# A minibinder against the glucose-specific EIIA component of Borreliella burgdorferi

A histidine sits among nonpolar side chains at the binding site on the PTS EIIA type-1 domain of the PTS system glucose-specific EIIA component from Borreliella burgdorferi. A 71-residue minibinder is modelled over this histidine and a nearby strand. All structures and outcomes described here are computed predictions about the interface, not measurements.

Target sequence: DEAFAEKIVGDGIAILPTSNELLAPCDGKIGKIFKTNHAFSLETKEGVEIFVHFGINTLNLNGKGFTRVAEEGINVKQGEVIIRLDLEYLKEHSESVITPVVIAN

Starting binder: MSEEELERLERVLEQLKRYVERNGVKNIAALVFELNGRFRAMVFDKDEFEFREFELELKDDGELYIEELPS

Predicted starting complex, target first:
Amino acid sequence: DEAFAEKIVGDGIAILPTSNELLAPCDGKIGKIFKTNHAFSLETKEGVEIFVHFGINTLNLNGKGFTRVAEEGINVKQGEVIIRLDLEYLKEHSESVITPVVIAN
Amino acid sequence: MSEEELERLERVLEQLKRYVERNGVKNIAALVFELNGRFRAMVFDKDEFEFREFELELKDDGELYIEELPS
Repeated sequence: DEAFAEKIVGDGIAILPTSNELLAPCDGKIGKIFKTNHAFSLETKEGVEIFVHFGINTLNLNGKGFTRVAEEGINVKQGEVIIRLDLEYLKEHSESVITPVVIAN
Repeated sequence: MSEEELERLERVLEQLKRYVERNGVKNIAALVFELNGRFRAMVFDKDEFEFREFELELKDDGELYIEELPS
């Protein structure tokens, strides 16, 4: 349900969502879901903070195409839906749906 | 990805990190990737708890042109 971008370096990975669901990449506790619902943070039990940012320049969509499913502060399992995507809309109206998964700690 | 491409991306990442450090953003996590023939970066500023997005162009002379996108 995801593909990895090949030409990337740094603190994390990038994925290409192929469904209408933006999922927890691993088990952890949801920290922040950004108010425009395009990005969220997750903290693992080991204390690693992970930030998932759907798309490029997608803050400018001002929340359109995103629906928050999870709540801040809950514990989730890998694969649990955090944000629902209107992927057809997002592919049409965003510069790219490539999704950085940044590891910050 | 080829060894040459990896070296090029790593140089771009290093130059970006120096740029953001010079501009006072020191506690970061960063990714650099190629999008539509251009380099892009996602930088997470751990102190301000915010994402910053950049478009990057590696010039023929080896210098990196850096433009921060609106956020």

The histidine, target H53, shares a patch with target F34, A39, F51 and P100, which the binder covers mainly with its second and third strands. The binder's first strand forms backbone hydrogen bonds with target K7, V9 and D11, while its helix rests on target K7 and V9. Each mutant is made from the best design so far, initially the starting binder.

## L31->V + E34->K

Both positions lie in the binder's first strand. L31 nestles among target I8, G10, D11, G12, P100 and V102, while E34 holds target K7 through a backbone hydrogen bond, packing and a salt bridge. The double change is predicted to hurt binding severely and is dropped. No reliable bound arrangement emerges. Repulsion between two lysines is plausible, but the changes cannot be separated here.

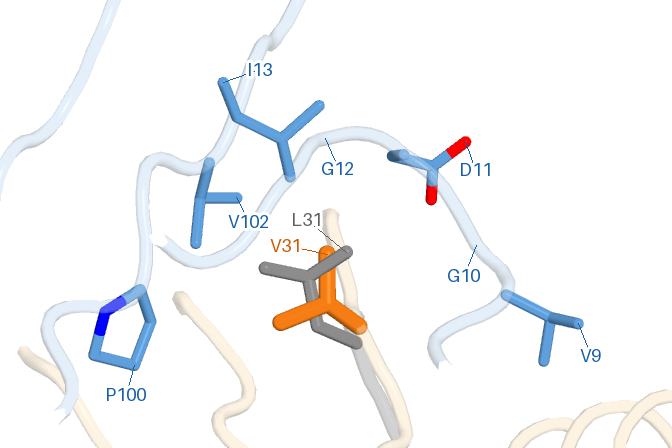
Binder L31->V, with the old side chain gray, the new one orange, and target residues including D11, P100 and V102 blue. Throughout, dashed lines are the polar contacts of just the one model drawn; the text follows the consensus of the predictions, so the two can differ.

## E34->Q + M42->T

Binder E34 pairs with target K7, and M42, in the second strand, lies against target H53 and P100. Placed in the best design so far, these changes shift predicted binding very unfavorably and are discarded. The binder has no dependable placement, so contacts cannot show whether the lost charge or the shorter, polar threonine matters more.

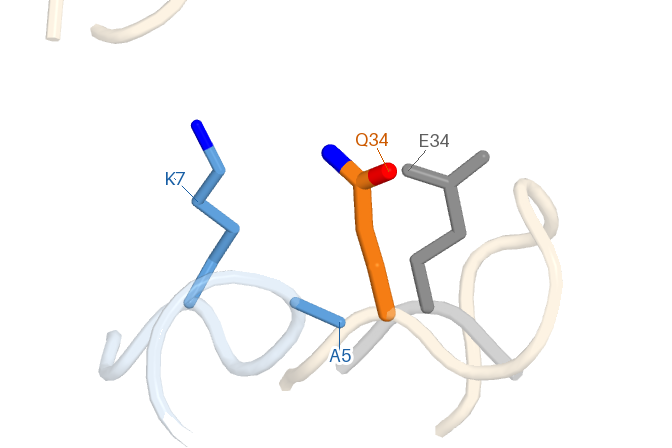
Binder E34->Q beside target A5 and K7.

## E34->Q

Here the only change is to binder E34, the salt-bridge partner of target K7. Carrying E34->Q, the binder is expected to attach far less firmly, so glutamate stays. Glutamine keeps the backbone hydrogen bond and the packing but cannot form the salt bridge. Since the two side chains are similar in size, charge is the likely cause, although a few contacts also shift elsewhere.

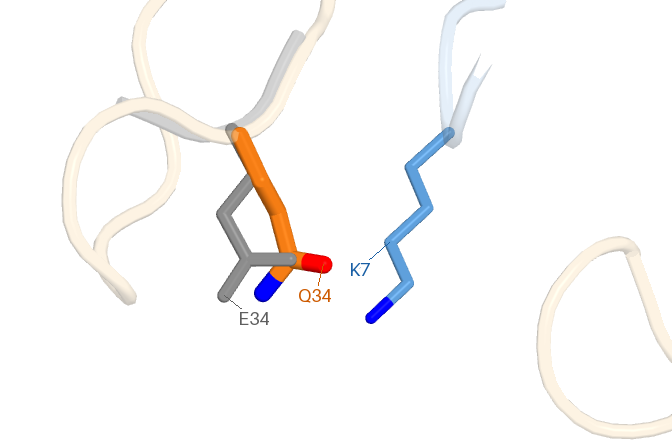
Binder E34->Q beside target K7.

## F33->L + F49->L + F51->I

Binder F33, in the first strand, touches target I8, I56, I98 and P100. In the third strand, binder F49 meets target K32 and F51, and binder F51 meets target F34, A39, F51 and H53. The triple change greatly hurts modelled binding and is rejected. No trustworthy complex is predicted. Smaller side chains may fail to cover the surface that the rings occupied, but no single ring can be blamed.

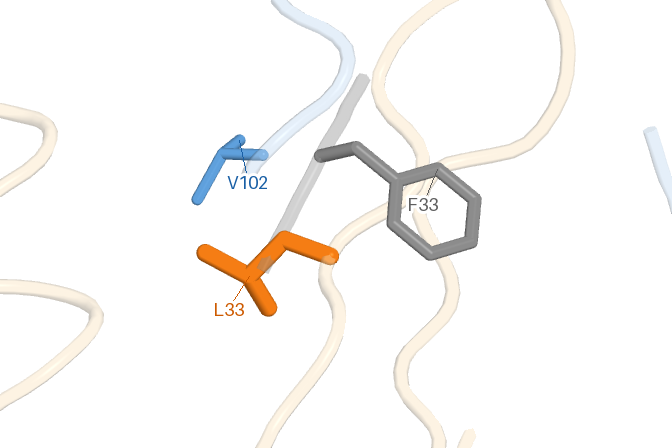
Binder F33->L near target V102, with the old binder laid onto the new pose.

## V20->A + F49->G + P70->E

Binder V20, in the helix, has no lasting target contact, F49 rests on target K32 and F51, and P70, in the tail, grazes target N57. These changes leave predicted binding about where it was and are not kept. G49 makes a backbone hydrogen bond to target K32, E70 makes one to target N60, and binder E50 gains a salt bridge with target K32. These polar contacts may offset the missing ring.

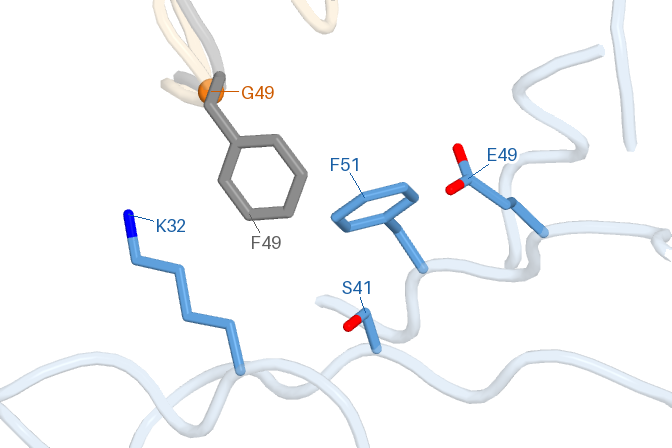
Binder F49->G with target K32, S41, E49 and F51.

## E21->R + Y65->E

Neither binder E21, in the helix, nor Y65, in the fourth strand, steadily touches the target. With both changes, the binder is predicted to attach about as firmly, and neither is retained. The new side chains also stay off the interface, which probably explains why their altered charges are tolerated.

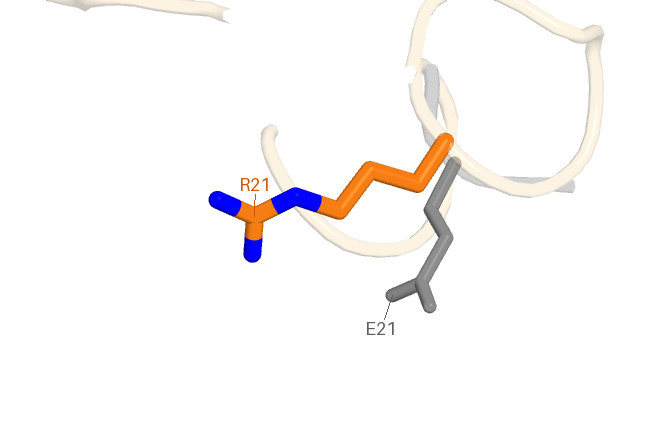
Binder E21->R, with no target residue close enough to draw.

## A30->L + L31->V + F44->Y

Binder A30 hydrogen-bonds through its backbone to target D11, L31 fits between target I8, P100 and their neighbors, and F44, in the second strand, leans on target F51. The combined change hurts computed binding and is set aside. L30 and Y44 keep their predecessors' contacts, but V31 loses target G10 and P100, and binder E34 loses its salt bridge. The first strand may sit less well, though the cause is not isolated.

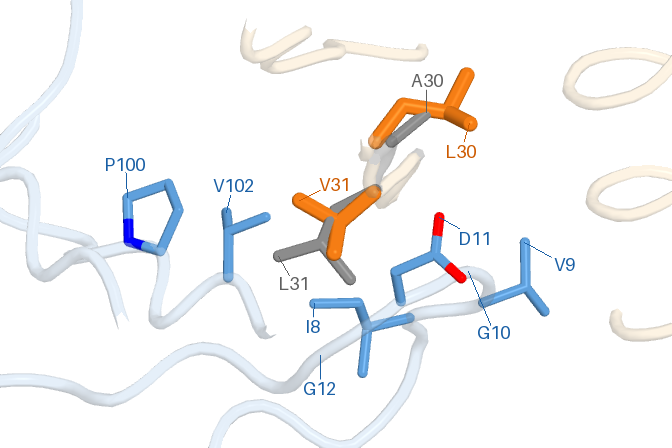
Binder L31->V and A30->L with target I8, G10, D11, P100 and V102.

## D47->E + F49->M + R52->Y

Binder D47, in a loop, and R52, in the third strand, make no persistent target contact, whereas F49 touches target K32 and F51. In the best design so far, these changes leave modelled binding essentially unmoved and are not adopted. M49 keeps both packing partners and adds a backbone hydrogen bond to target K32, suggesting that this position does not require a ring.

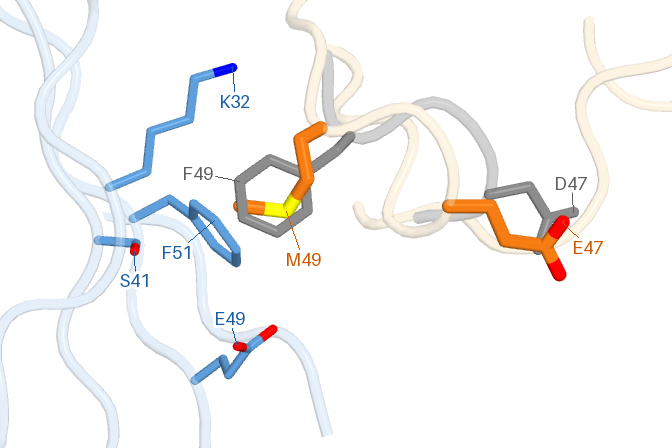
Binder F49->M and D47->E with target K32, S41, E49 and F51.

## L9->Y + L31->V + M42->I

Binder L9, in the helix, covers target K7 and V9, L31 spans from target I8 to P100 and V102, and M42 touches target H53 and P100. This mutant is expected to attach with roughly equal firmness and is not carried forward. Y9 keeps the same partners, V31 loses target P100 and V102, and I42 trades target H53 for I56.

Binder E34 also loses its contacts with target K7, so that pairing is not indispensable in every setting. Gains elsewhere, including a salt bridge from binder K17 to target D11, may compensate.

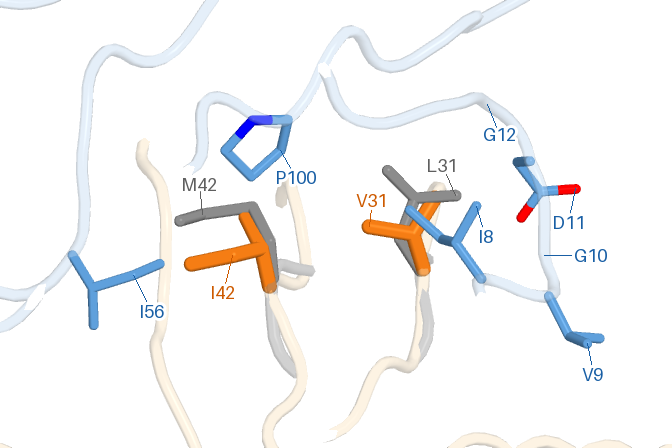
Binder L31->V and M42->I with target I8, D11, I56 and P100.

## L31->I

Binder L31 occupies the hollow lined by target I8, G10, D11, G12, P100 and V102. The L31->I change helps predicted binding, and this mutant becomes the best design so far. Isoleucine touches the same residues, so contacts do not explain the gain. Like valine, it branches at the beta carbon, which suits a strand, but it also keeps leucine's bulk, and that combination may be the advantage.

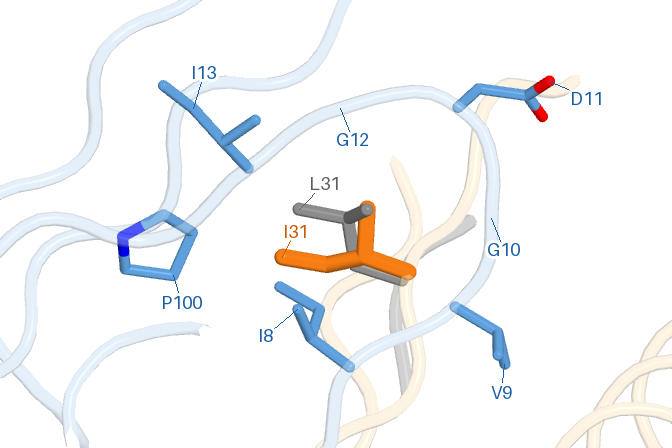
Binder L31->I with target I8, G10, D11, G12 and P100.

## L6->R + L9->M

In the binder's helix, L6 only brushes target V9, while L9 lies on target K7 and V9. Added to the best design so far, the pair shifts computed binding favorably, and both are kept. R6 remains peripheral, but M9 reaches target I8 as well as K7 and V9. Flexible methionine may follow the target strand more closely, although arginine could also contribute.

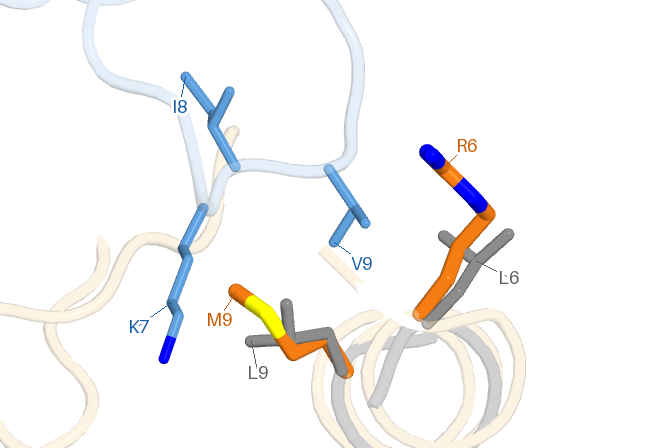
Binder L9->M and L6->R with target K7, I8 and V9.

## S71->W

S71, at the binder's C terminus, hardly reaches target L59. Carrying S71->W, the binder is predicted to hold on with much the same firmness, so serine stays. Tryptophan does settle against target L59, but binder F33 loses target P100 and binder K17 loses the salt bridge it now makes with target D11. Packing at a presumably mobile chain end may be worth little.

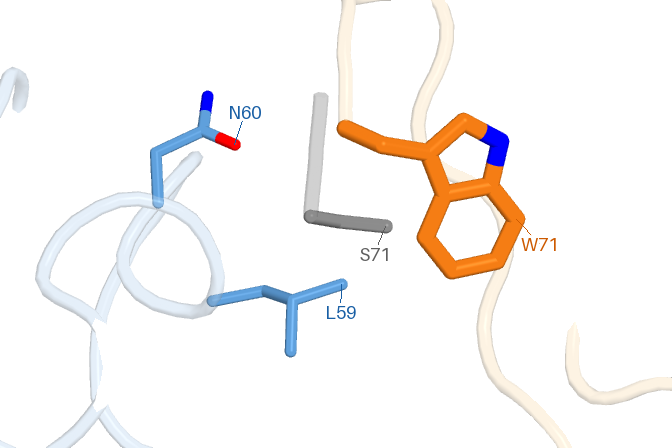
Binder S71->W near target L59 and N60, with the old binder laid onto the new pose.

## M42->L

In the best design so far, binder M42 contacts target H53, P100 and V102. The M42->L change hurts predicted binding, and methionine is retained. Leucine keeps target H53 and P100 but misses V102, and binder F33 slips off target P100. The longer, unbranched methionine probably fits this space better than leucine does.

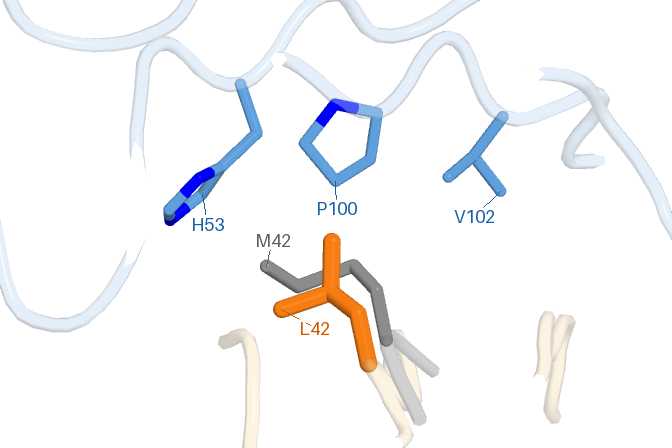
Binder M42->L with target H53, P100 and V102.

## Q15->L + F44->M + F49->M

Binder Q15, in the helix, has no regular target partner, F44 touches target F51, and F49 now touches target K32, F34 and F51. Together the changes shift modelled binding slightly in the binder's favor, and all three are carried forward. L15 stays off the interface and both methionines lie against target F51. M49 also packs against target K32 and adds a backbone hydrogen bond to it, while giving up target F34. Pliable side chains may suit this surface, but no change earns the credit alone.

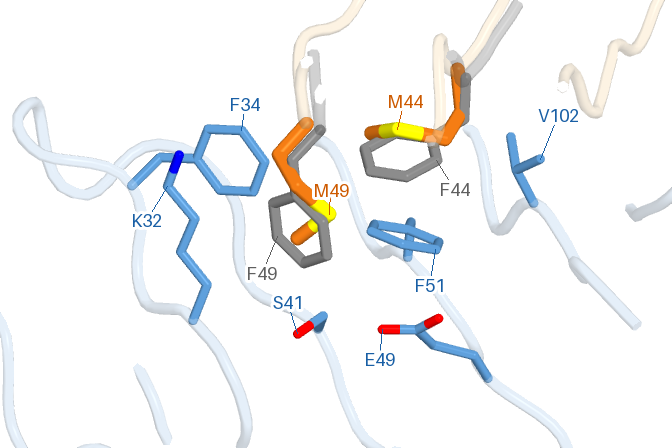
Binder F49->M and F44->M with target K32, F34, F51 and V102.

## A30->L + M44->F

Binder A30 bonds through its backbone to target D11, and M44 rests on target F51. With these changes, the binder is expected to attach less firmly, and both are dropped. Each position keeps its contacts, but binder K17 loses its salt bridge with target D11. Both mutants containing L30 fare worse, hinting that bulk is unwelcome there, though the restored ring at position 44 may share the blame.

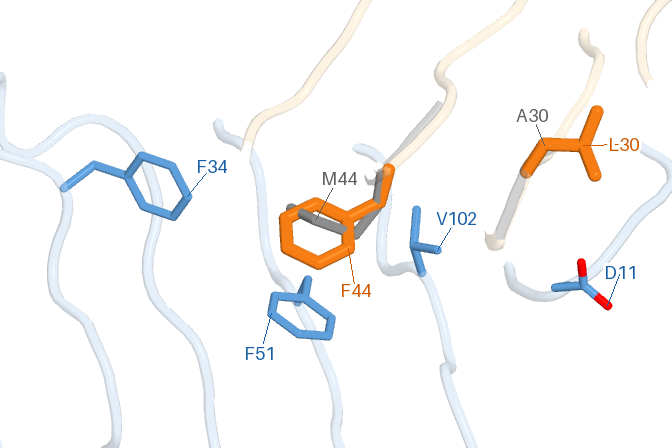
Binder A30->L and M44->F with target D11, F34, F51 and V102.

## The resulting design

The best design overall carries L6->R + L9->M + Q15->L + L31->I + F44->M + F49->M. It is predicted to bind far better than the starting binder, with a confidently modelled interface.

Final binder: MSEEERERMERVLELLKRYVERNGVKNIAAIVFELNGRFRAMVMDKDEMEFREFELELKDDGELYIEELPS

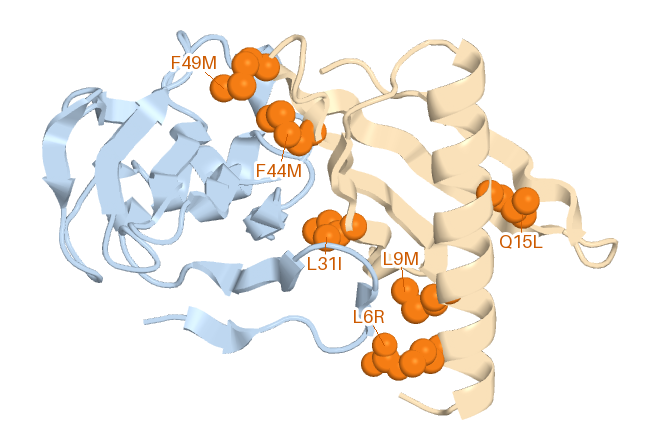
The whole final complex, with the target pale blue, the binder pale orange, and side chains that differ from the start as orange spheres.

## What this target wants from a binder

The predictions favor a strand that pairs with the target backbone through binder positions 30, 32 and 34. Isoleucine is preferred at 31, in the hollow beside target I8, and glutamate at 34, opposite target K7. Around target H53 and F51, they favor nonpolar cover, with methionine preferred to leucine at binder position 42. Methionines at binder positions 9, 44 and 49 also appear in improved designs, though always alongside other changes, and position 49 is tolerant.

The predictions argue against removing the negative charge at binder position 34 and, less certainly, against enlarging A30 or replacing the binder's F33 and F51 rings together. Changes confined to positions off the interface, or to the binder's tail, bring no clear predicted gain.